Scientist: The target is the chemotaxis protein CheW from Gammaproteobacteria: MRTNGIVYRINNTLCATVTSEVSEVIQNAKAQSVPLTRPWLSGVIHVRGSIIPVTDFEAFINEQKGSAPEQVAPVPNDRSSNAIIIFNQDNWAYGIKISHILGLQNFEIDEIPDDVVLPNNLSDLREIVTGTATIYGEKAYLLSLPKLTNIRAFMQPHHF

The starting minibinder is: MSEETKKAVKLADRIVIKYFNGEDVVDDVTDDEIEEGHEYFVKNAHKLPNEYIYAQLLKEILNQ

Predicted starting complex, target first:
Amino acid sequence: MRTNGIVYRINNTLCATVTSEVSEVIQNAKAQSVPLTRPWLSGVIHVRGSIIPVTDFEAFINEQKGSAPEQVAPVPNDRSSNAIIIFNQDNWAYGIKISHILGLQNFEIDEIPDDVVLPNNLSDLREIVTGTATIYGEKAYLLSLPKLTNIRAFMQPHHF
Amino acid sequence: MSEETKKAVKLADRIVIKYFNGEDVVDDVTDDEIEEGHEYFVKNAHKLPNEYIYAQLLKEILNQ
Repeated sequence: MRTNGIVYRINNTLCATVTSEVSEVIQNAKAQSVPLTRPWLSGVIHVRGSIIPVTDFEAFINEQKGSAPEQVAPVPNDRSSNAIIIFNQDNWAYGIKISHILGLQNFEIDEIPDDVVLPNNLSDLREIVTGTATIYGEKAYLLSLPKLTNIRAFMQPHHF
Repeated sequence: MSEETKKAVKLADRIVIKYFNGEDVVDDVTDDEIEEGHEYFVKNAHKLPNEYIYAQLLKEILNQ
């Protein structure tokens, strides 16, 4: 089945999120910090009269791993594009900060086997992985960002 | 989302946005209203990042 998605990288892992799950994408927004929250919570942004929490997705993933690999792929054409992907779940809006957005693409979704071995970057995120695709000739993992609200750690930005 | 939560969120958004803009919050709301909003989110913020975040921001505004 073909769909449109926003393509991005998490460290060295190519990922995509279908556009039907995205409320909007905001570029160049800087979050205001919130006291007594985990380091991966960048803070909040103001969008059309609402305050929206923003999670630094790579920082969140790295914290969950504890001893995550320190590999950061050097991107020869590093056009860093700090963007916040906003999604809605249960009448709340959430922002996901992505440092390496590649753009919109159309691709075919492949089903993911129950026993698939996920890349290390995604090993703690199996719950949100909904499929795979070939994008730019590379294997990409489809992430359903609204499913992050099923992950306890994501829902607890509490400081310690 | 309950109607009570919607009202609390709407008030908290207004307070926090004014605060971030460097505006004088007490021109629009009283300290009592800010405190009531803070207590609402502390009491009702169970495992939701949004409610915890509002609680922390309103507390910071009260302590300025």

Colleague: All the structures and changes in binding here are predictions, not measurements.

Scientist: What happens with Ile53 to Ala? In the binder's third helix, this isoleucine touches the target's Val34, Leu41 and Pro53.

Colleague: The mutant ranks about level with the starting design, which remains the baseline. Alanine keeps only target Val34. New contacts elsewhere, including a hydrogen bond from the binder's Ala45 backbone to target His158, may offset the loss.

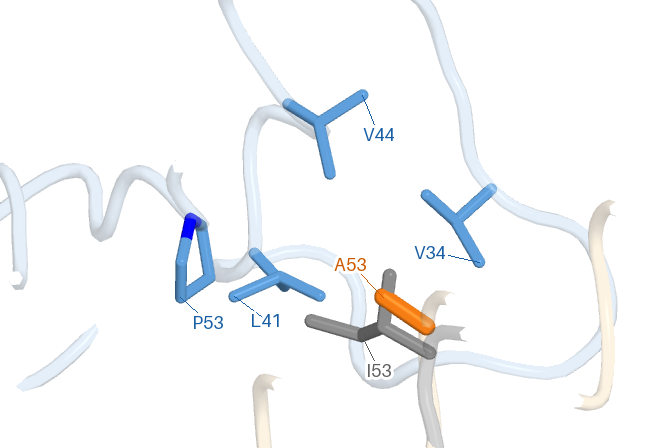
Binder Ile53 to Ala, with the old side chain gray, the new one orange, and target Val34, Leu41, Val44 and Pro53 blue. Each close-up shows one of several predicted models, with close polar atoms joined by dashes; the text goes by what most predictions agree on, which may be fewer bonds.

Scientist: And Gly37 to Leu, in the binder's second helix? The glycine has no steady contact with the target.

Colleague: That is predicted to boost binding, so Leu37 joins the baseline. Leucine makes no steady contact either, so the interface doesn't explain the gain. It may stabilize the helix, a shape it adopts more readily than glycine does.

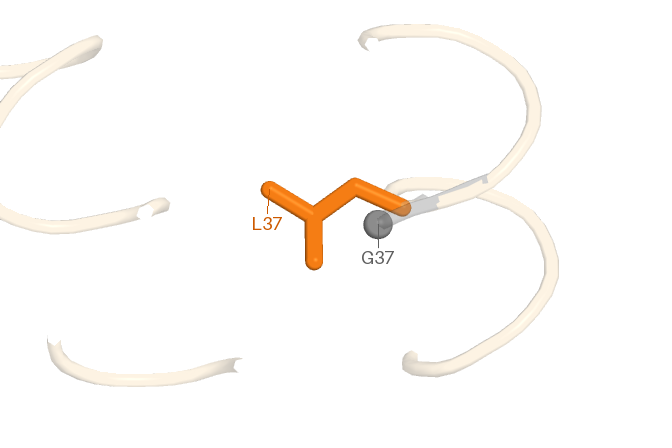
Binder Gly37 to Leu, with no target residue near enough to be drawn.

Scientist: In the binder's first helix, Phe20 lies against target Gln32 and Val44. What about Phe20 to Val?

Colleague: It ranks worse than the baseline. Valine still meets target Gln32 but loses Val44, and binder Tyr52 stops packing against target Leu36. The smaller side chain probably cannot span the gap that the ring fills.

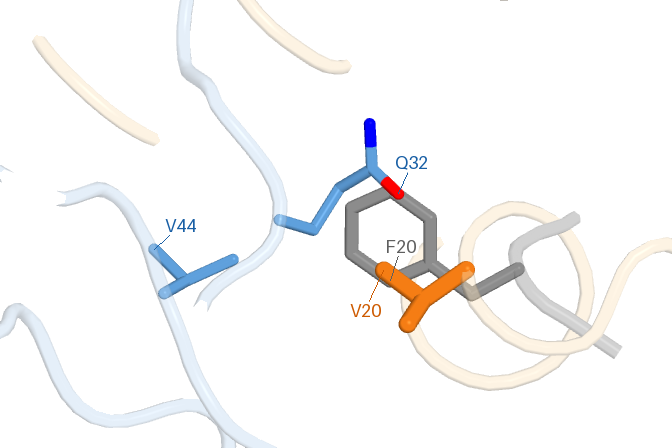
Binder Phe20 to Val, beside target Gln32 and Val44.

Scientist: What does Asp13 to Leu do? This first-helix aspartate touches target Ser50 and Ile51 and hydrogen-bonds to the Ile51 backbone.

Colleague: The mutant is expected to be a far weaker binder. It cannot be placed reliably on the target, so its contacts are unknown. Leucine's side chain cannot form that hydrogen bond, which plausibly contributes.

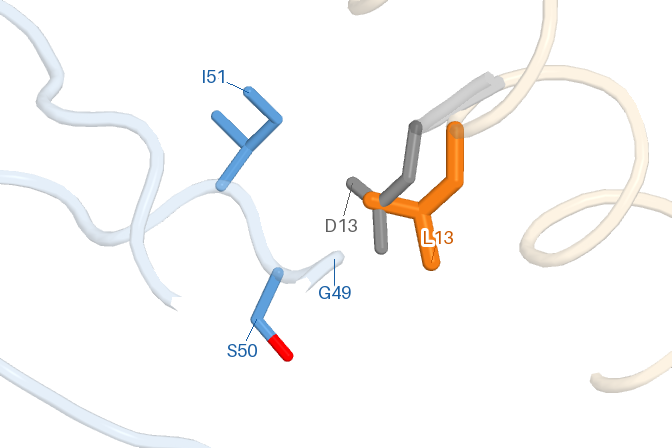
Binder Asp13 to Leu, with target Gly49, Ser50 and Ile51.

Scientist: One turn along, binder Ile17 rests on target His46, Gly49 and Ile51. How does Ile17 to Lys fare?

Colleague: The calculation disfavors it. Of those target residues, lysine retains only His46. A branched hydrophobic side chain likely covers this patch better than a flexible one with a charged tip.

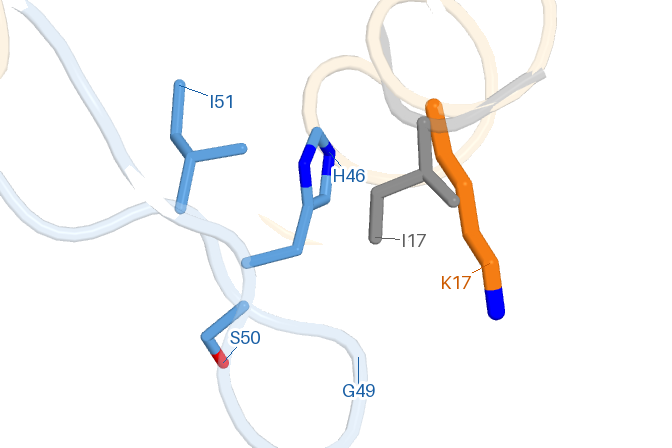
Binder Ile17 to Lys, near target His46, Gly49, Ser50 and Ile51.

Scientist: What about Tyr52 to Glu, in the third helix? The tyrosine contacts target Leu36, Thr37 and His158, with a hydrogen bond to the Leu36 backbone.

Colleague: It is predicted to diminish binding greatly. Glutamate touches and hydrogen-bonds to target His158 but loses Leu36 and Thr37. Tyrosine seems to bridge two target loops, and a bond to just one is apparently a poor substitute.

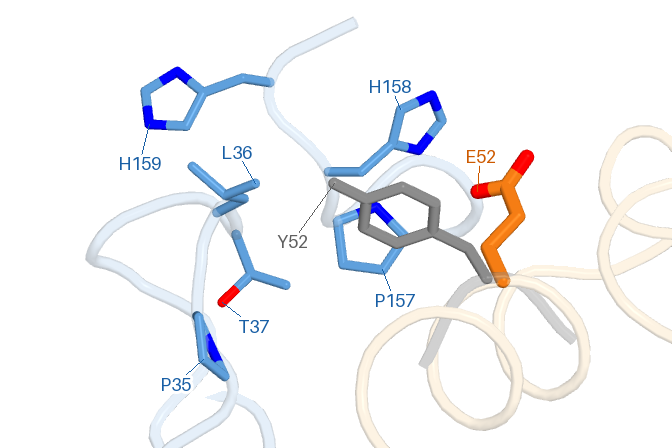
Binder Tyr52 to Glu, with target residues including Leu36, Thr37 and His158.

Scientist: Near the start of that helix, the baseline's Asn50 leans on target Trp92. What comes of Asn50 to Val?

Colleague: This mutant ranks worse. Valine still touches target Trp92, but binder Met1 loses target Asn91, among other shifts. Valine branches close to the backbone and has no polar group, and either feature might suit this spot poorly.

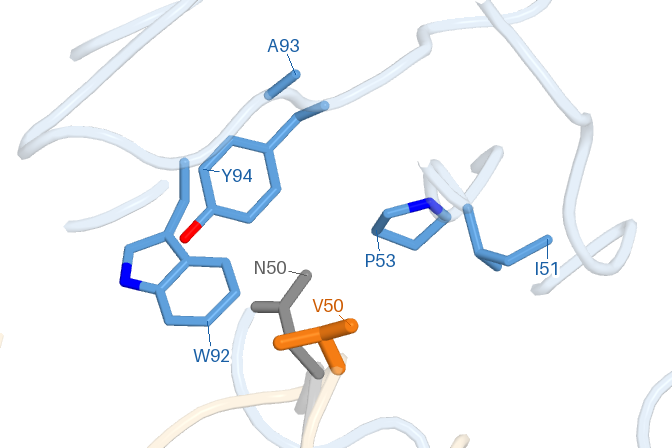
Binder Asn50 to Val, with target Ile51, Pro53, Trp92, Ala93 and Tyr94.

Scientist: And Asn50 to Gln, starting from that same contact with target Trp92?

Colleague: The calculation favors it, and Gln50 is carried forward alongside Leu37. Glutamine touches target Pro53, Trp92 and Tyr94 and hydrogen-bonds to the Ala93 backbone. Its extra methylene probably brings the amide within reach of that strand's backbone.

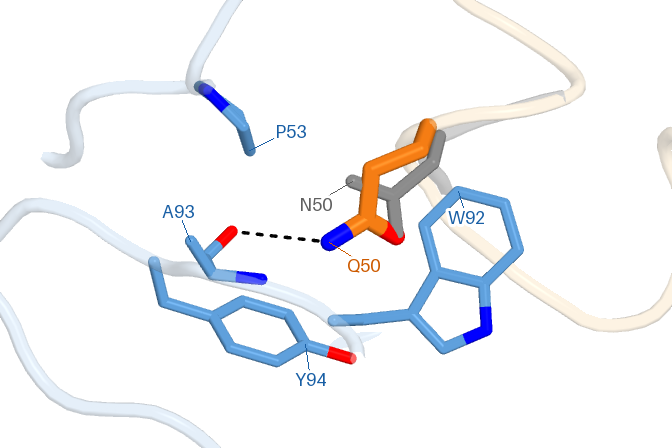
Binder Asn50 to Gln, beside target Pro53, Trp92, Ala93 and Tyr94.

Scientist: Binder Tyr54, also in the third helix, now only grazes target Ile51 and Trp92. What does Tyr54 to Phe change?

Colleague: Predicted binding is essentially unchanged, so tyrosine stays. Phenylalanine settles against target Ile51, which gains a contact with binder Phe20 and loses its packing with binder Asp13. The hydroxyl appears to contribute little.

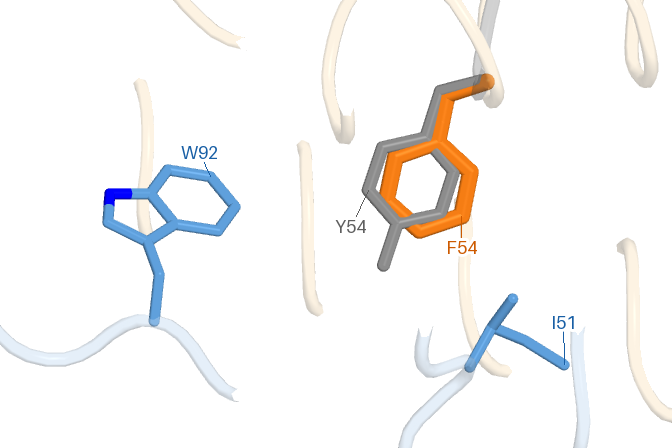
Binder Tyr54 to Phe, near target Ile51 and Trp92.

Scientist: How about Tyr52 to Ser? That replaces the ring touching target Leu36, Thr37 and His158 with a short side chain that also carries a hydroxyl.

Colleague: It ranks far worse. The binder shifts on the target, and serine touches only target His158, without the bond to the Leu36 backbone. As with glutamate, the likely problem is losing tyrosine's reach and broad surface.

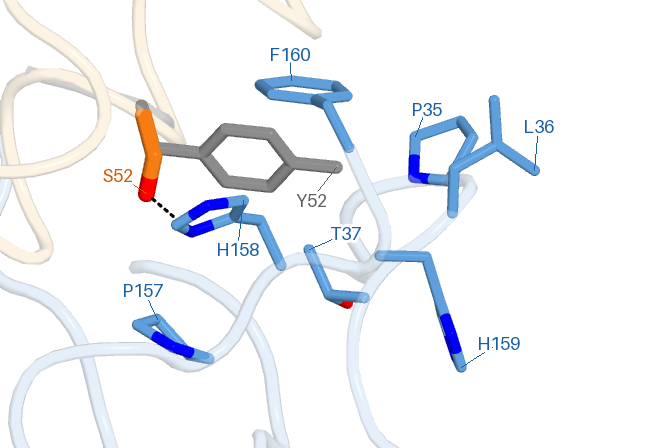
Binder Tyr52 to Ser, with target residues including Leu36, Thr37 and His158.

Scientist: In this baseline, binder Ile53 sits against target Val34 and Leu41. What happens with Ile53 to Arg?

Colleague: The calculation strongly disfavors it and gives no dependable arrangement of the complex. Since alanine is tolerated here, the trouble is probably forcing a long, charged group into a hydrophobic patch, more than losing isoleucine.

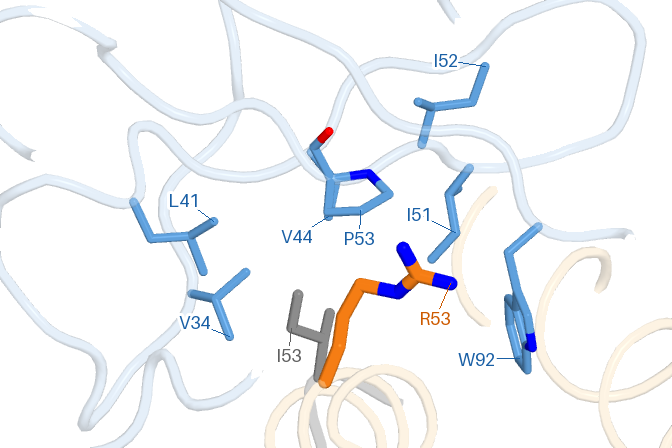
Binder Ile53 to Arg, with target residues including Val34, Leu41, Val44 and Pro53.

Scientist: Leu48, in the binder's loop before the third helix, touches target Trp92. What about Leu48 to Ala?

Colleague: That mutant is expected to be a stronger binder and becomes the baseline. Alanine keeps the contact, while binder Glu51 picks up target Trp92 and binder Leu57 regains target Val44. A smaller loop residue may let the neighboring helix seat more snugly.

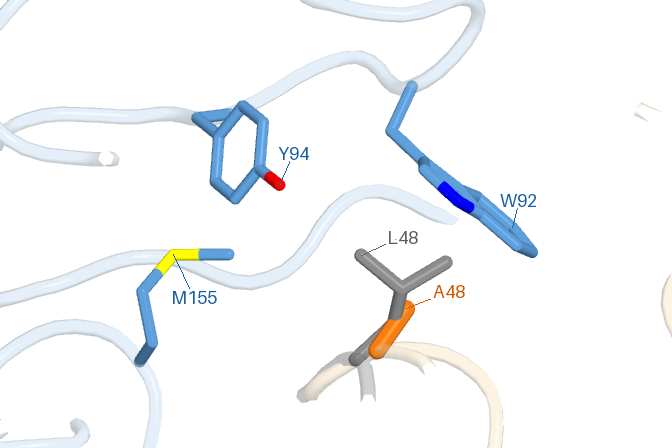
Binder Leu48 to Ala, near target Trp92, Tyr94 and Met155.

Scientist: And Leu57 to Tyr? That third-helix leucine contacts target Val34 and Val44.

Colleague: The mutation is predicted to diminish binding. Tyrosine keeps both valines and adds hydrogen bonds to the backbone of target Gln32 and Ser33, so the contacts don't explain the result. Accommodating a larger, more polar side chain may cost more than those bonds return.

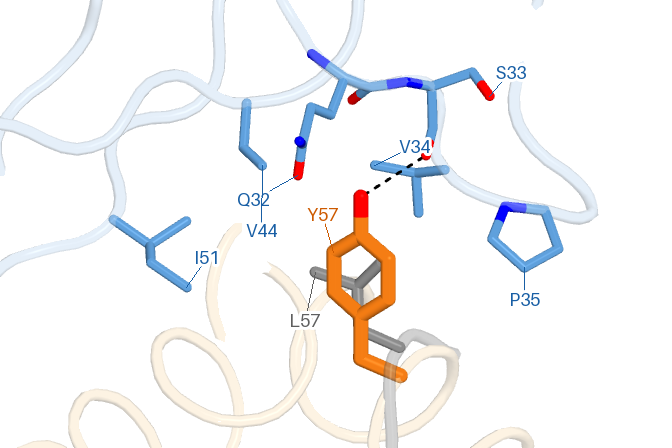
Binder Leu57 to Tyr, with target residues including Gln32, Ser33, Val34 and Val44.

Scientist: Next door, binder Gln56 lies along target Val34, Pro35 and Leu36. How does Gln56 to Arg rank?

Colleague: About the same, so the baseline keeps glutamine. Arginine holds target Val34 and Leu36, while binder Glu60 takes up target Pro35. Arginine's hydrocarbon stem can probably do much of what glutamine's does.

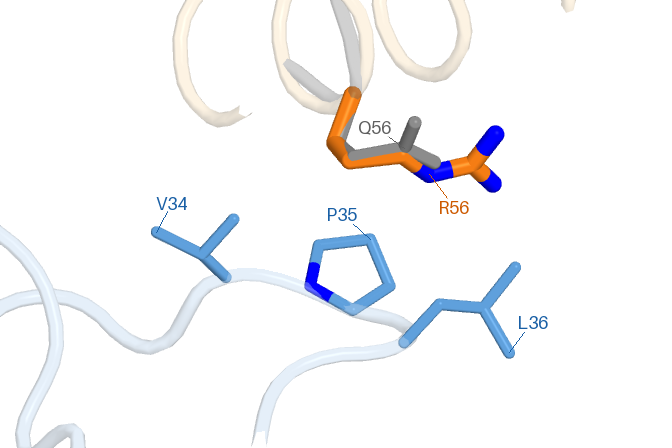
Binder Gln56 to Arg, alongside target Val34, Pro35 and Leu36.

Scientist: What about Pro49 to Phe? The proline opens the binder's third helix and meets target Met155 and Pro157.

Colleague: A weaker binder is expected. Phenylalanine keeps both contacts and adds target Pro53 and Tyr94, but binder Ile53 loses target Pro53. The ring may crowd its neighbor, or proline may be better at shaping the start of the helix.

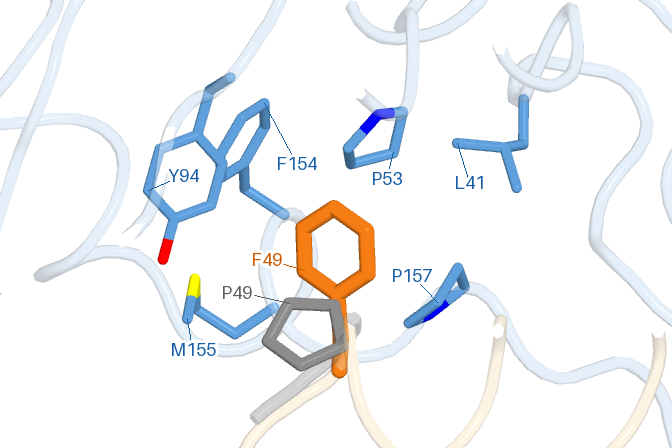
Binder Pro49 to Phe, with target residues including Pro53, Tyr94, Met155 and Pro157.

Scientist: Binder Asp13 still touches target Ser50 and Ile51 and bonds to the Ile51 backbone. What does Asp13 to His do?

Colleague: It ranks worse. Histidine touches target His46, Gly49 and Ser50 but lacks the hydrogen bond, and binder Val16 and Ile17 both lose target Ile51. This suggests that aspartate helps position the first helix against that strand.

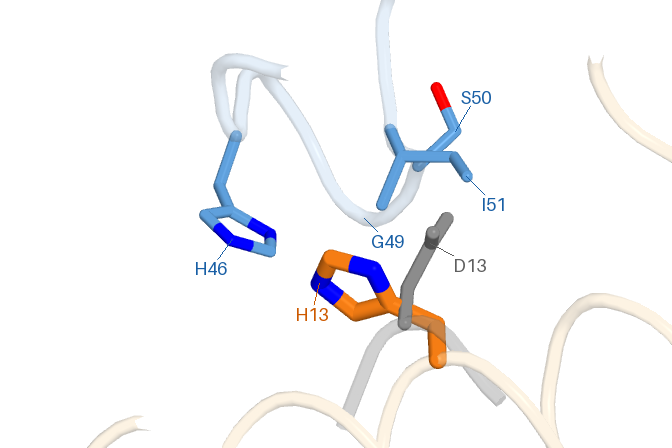
Binder Asp13 to His, near target His46, Gly49, Ser50 and Ile51.

Scientist: And Asp13 to Leu on the present baseline, where the aspartate has those same contacts?

Colleague: It is disfavored, though less severely than on the earlier baseline. This time leucine is modelled against target Gly49, Ser50 and Ile51, without the backbone bond. Nonpolar contact apparently cannot replace that interaction.

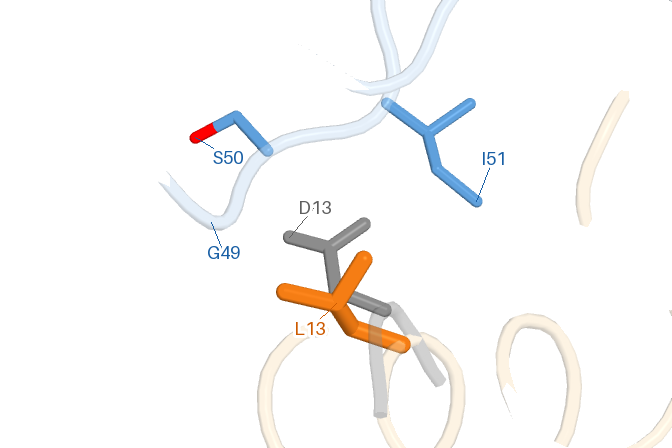
Binder Asp13 to Leu, beside target Gly49, Ser50 and Ile51.

Scientist: What about Gln56 to Glu, where the binder's glutamine touches target Val34, Pro35 and Leu36?

Colleague: Predicted binding stays about level, and the baseline stands. Glutamate touches only target Leu36. With either charge tolerated, this position seems to depend little on charge or on keeping all of glutamine's contacts.

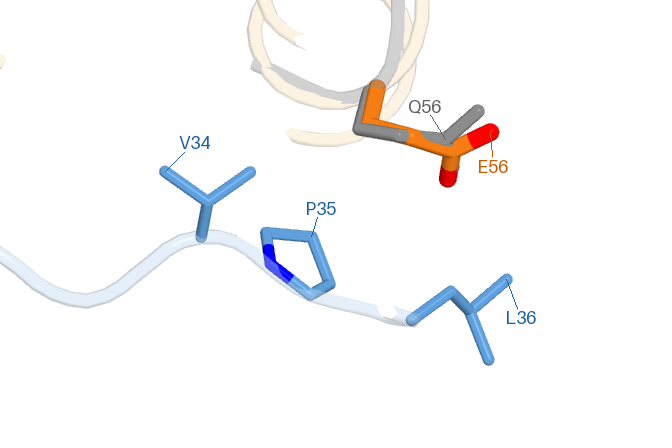
Binder Gln56 to Glu, alongside target Val34, Pro35 and Leu36.

Scientist: Which design ranks best overall?

Colleague: The one combining Gly37 to Leu, Leu48 to Ala and Asn50 to Gln. It ranks far better than the start, and its interface is predicted with confidence. Its sequence is: MSEETKKAVKLADRIVIKYFNGEDVVDDVTDDEIEELHEYFVKNAHKAPQEYIYAQLLKEILNQ

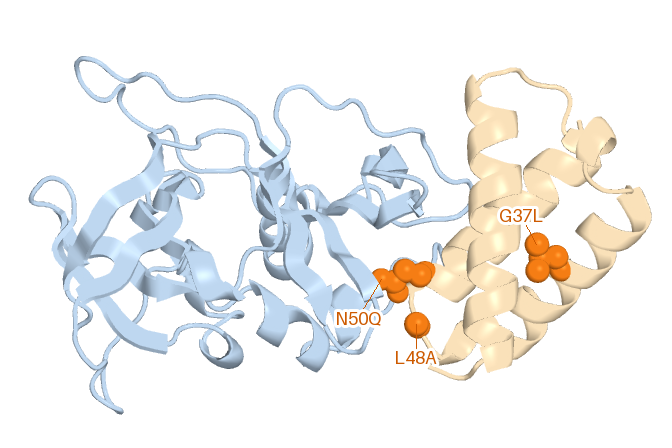
The whole final complex, with the target pale blue, the binder pale orange, and the changed side chains Leu37, Ala48 and Gln50 as orange spheres.

Scientist: So what does this target want from a binder?

Colleague: The predictions favor a largely hydrophobic face on the first and third helices, with side chains that hydrogen-bond to the target's backbone: binder Asp13 to target Ile51, binder Gln50 to target Ala93, and binder Tyr52 to target Leu36. Around those bonds, they favor the binder's branched Ile17 over target Ile51, its aromatic Phe20 reaching target Val44, and its aliphatic Leu57 against target Val34 and Val44. Binder position 53 suits a nonpolar residue, either isoleucine or alanine. The calculation also prefers the binder's compact Ala48 and Pro49, and Leu37 away from the interface. Binder positions 54 and 56 are more forgiving.

Scientist: And what should a design avoid?

Colleague: The largest predicted penalties come from removing the binder's Tyr52 ring, putting arginine at 53, or replacing Asp13 with leucine. Histidine at 13, lysine at 17 and valine at 20 or 50 are disfavored too. So are phenylalanine at 49 and tyrosine at 57, even though both touch more of the target, so extra contacts alone are a poor guide to predicted binding.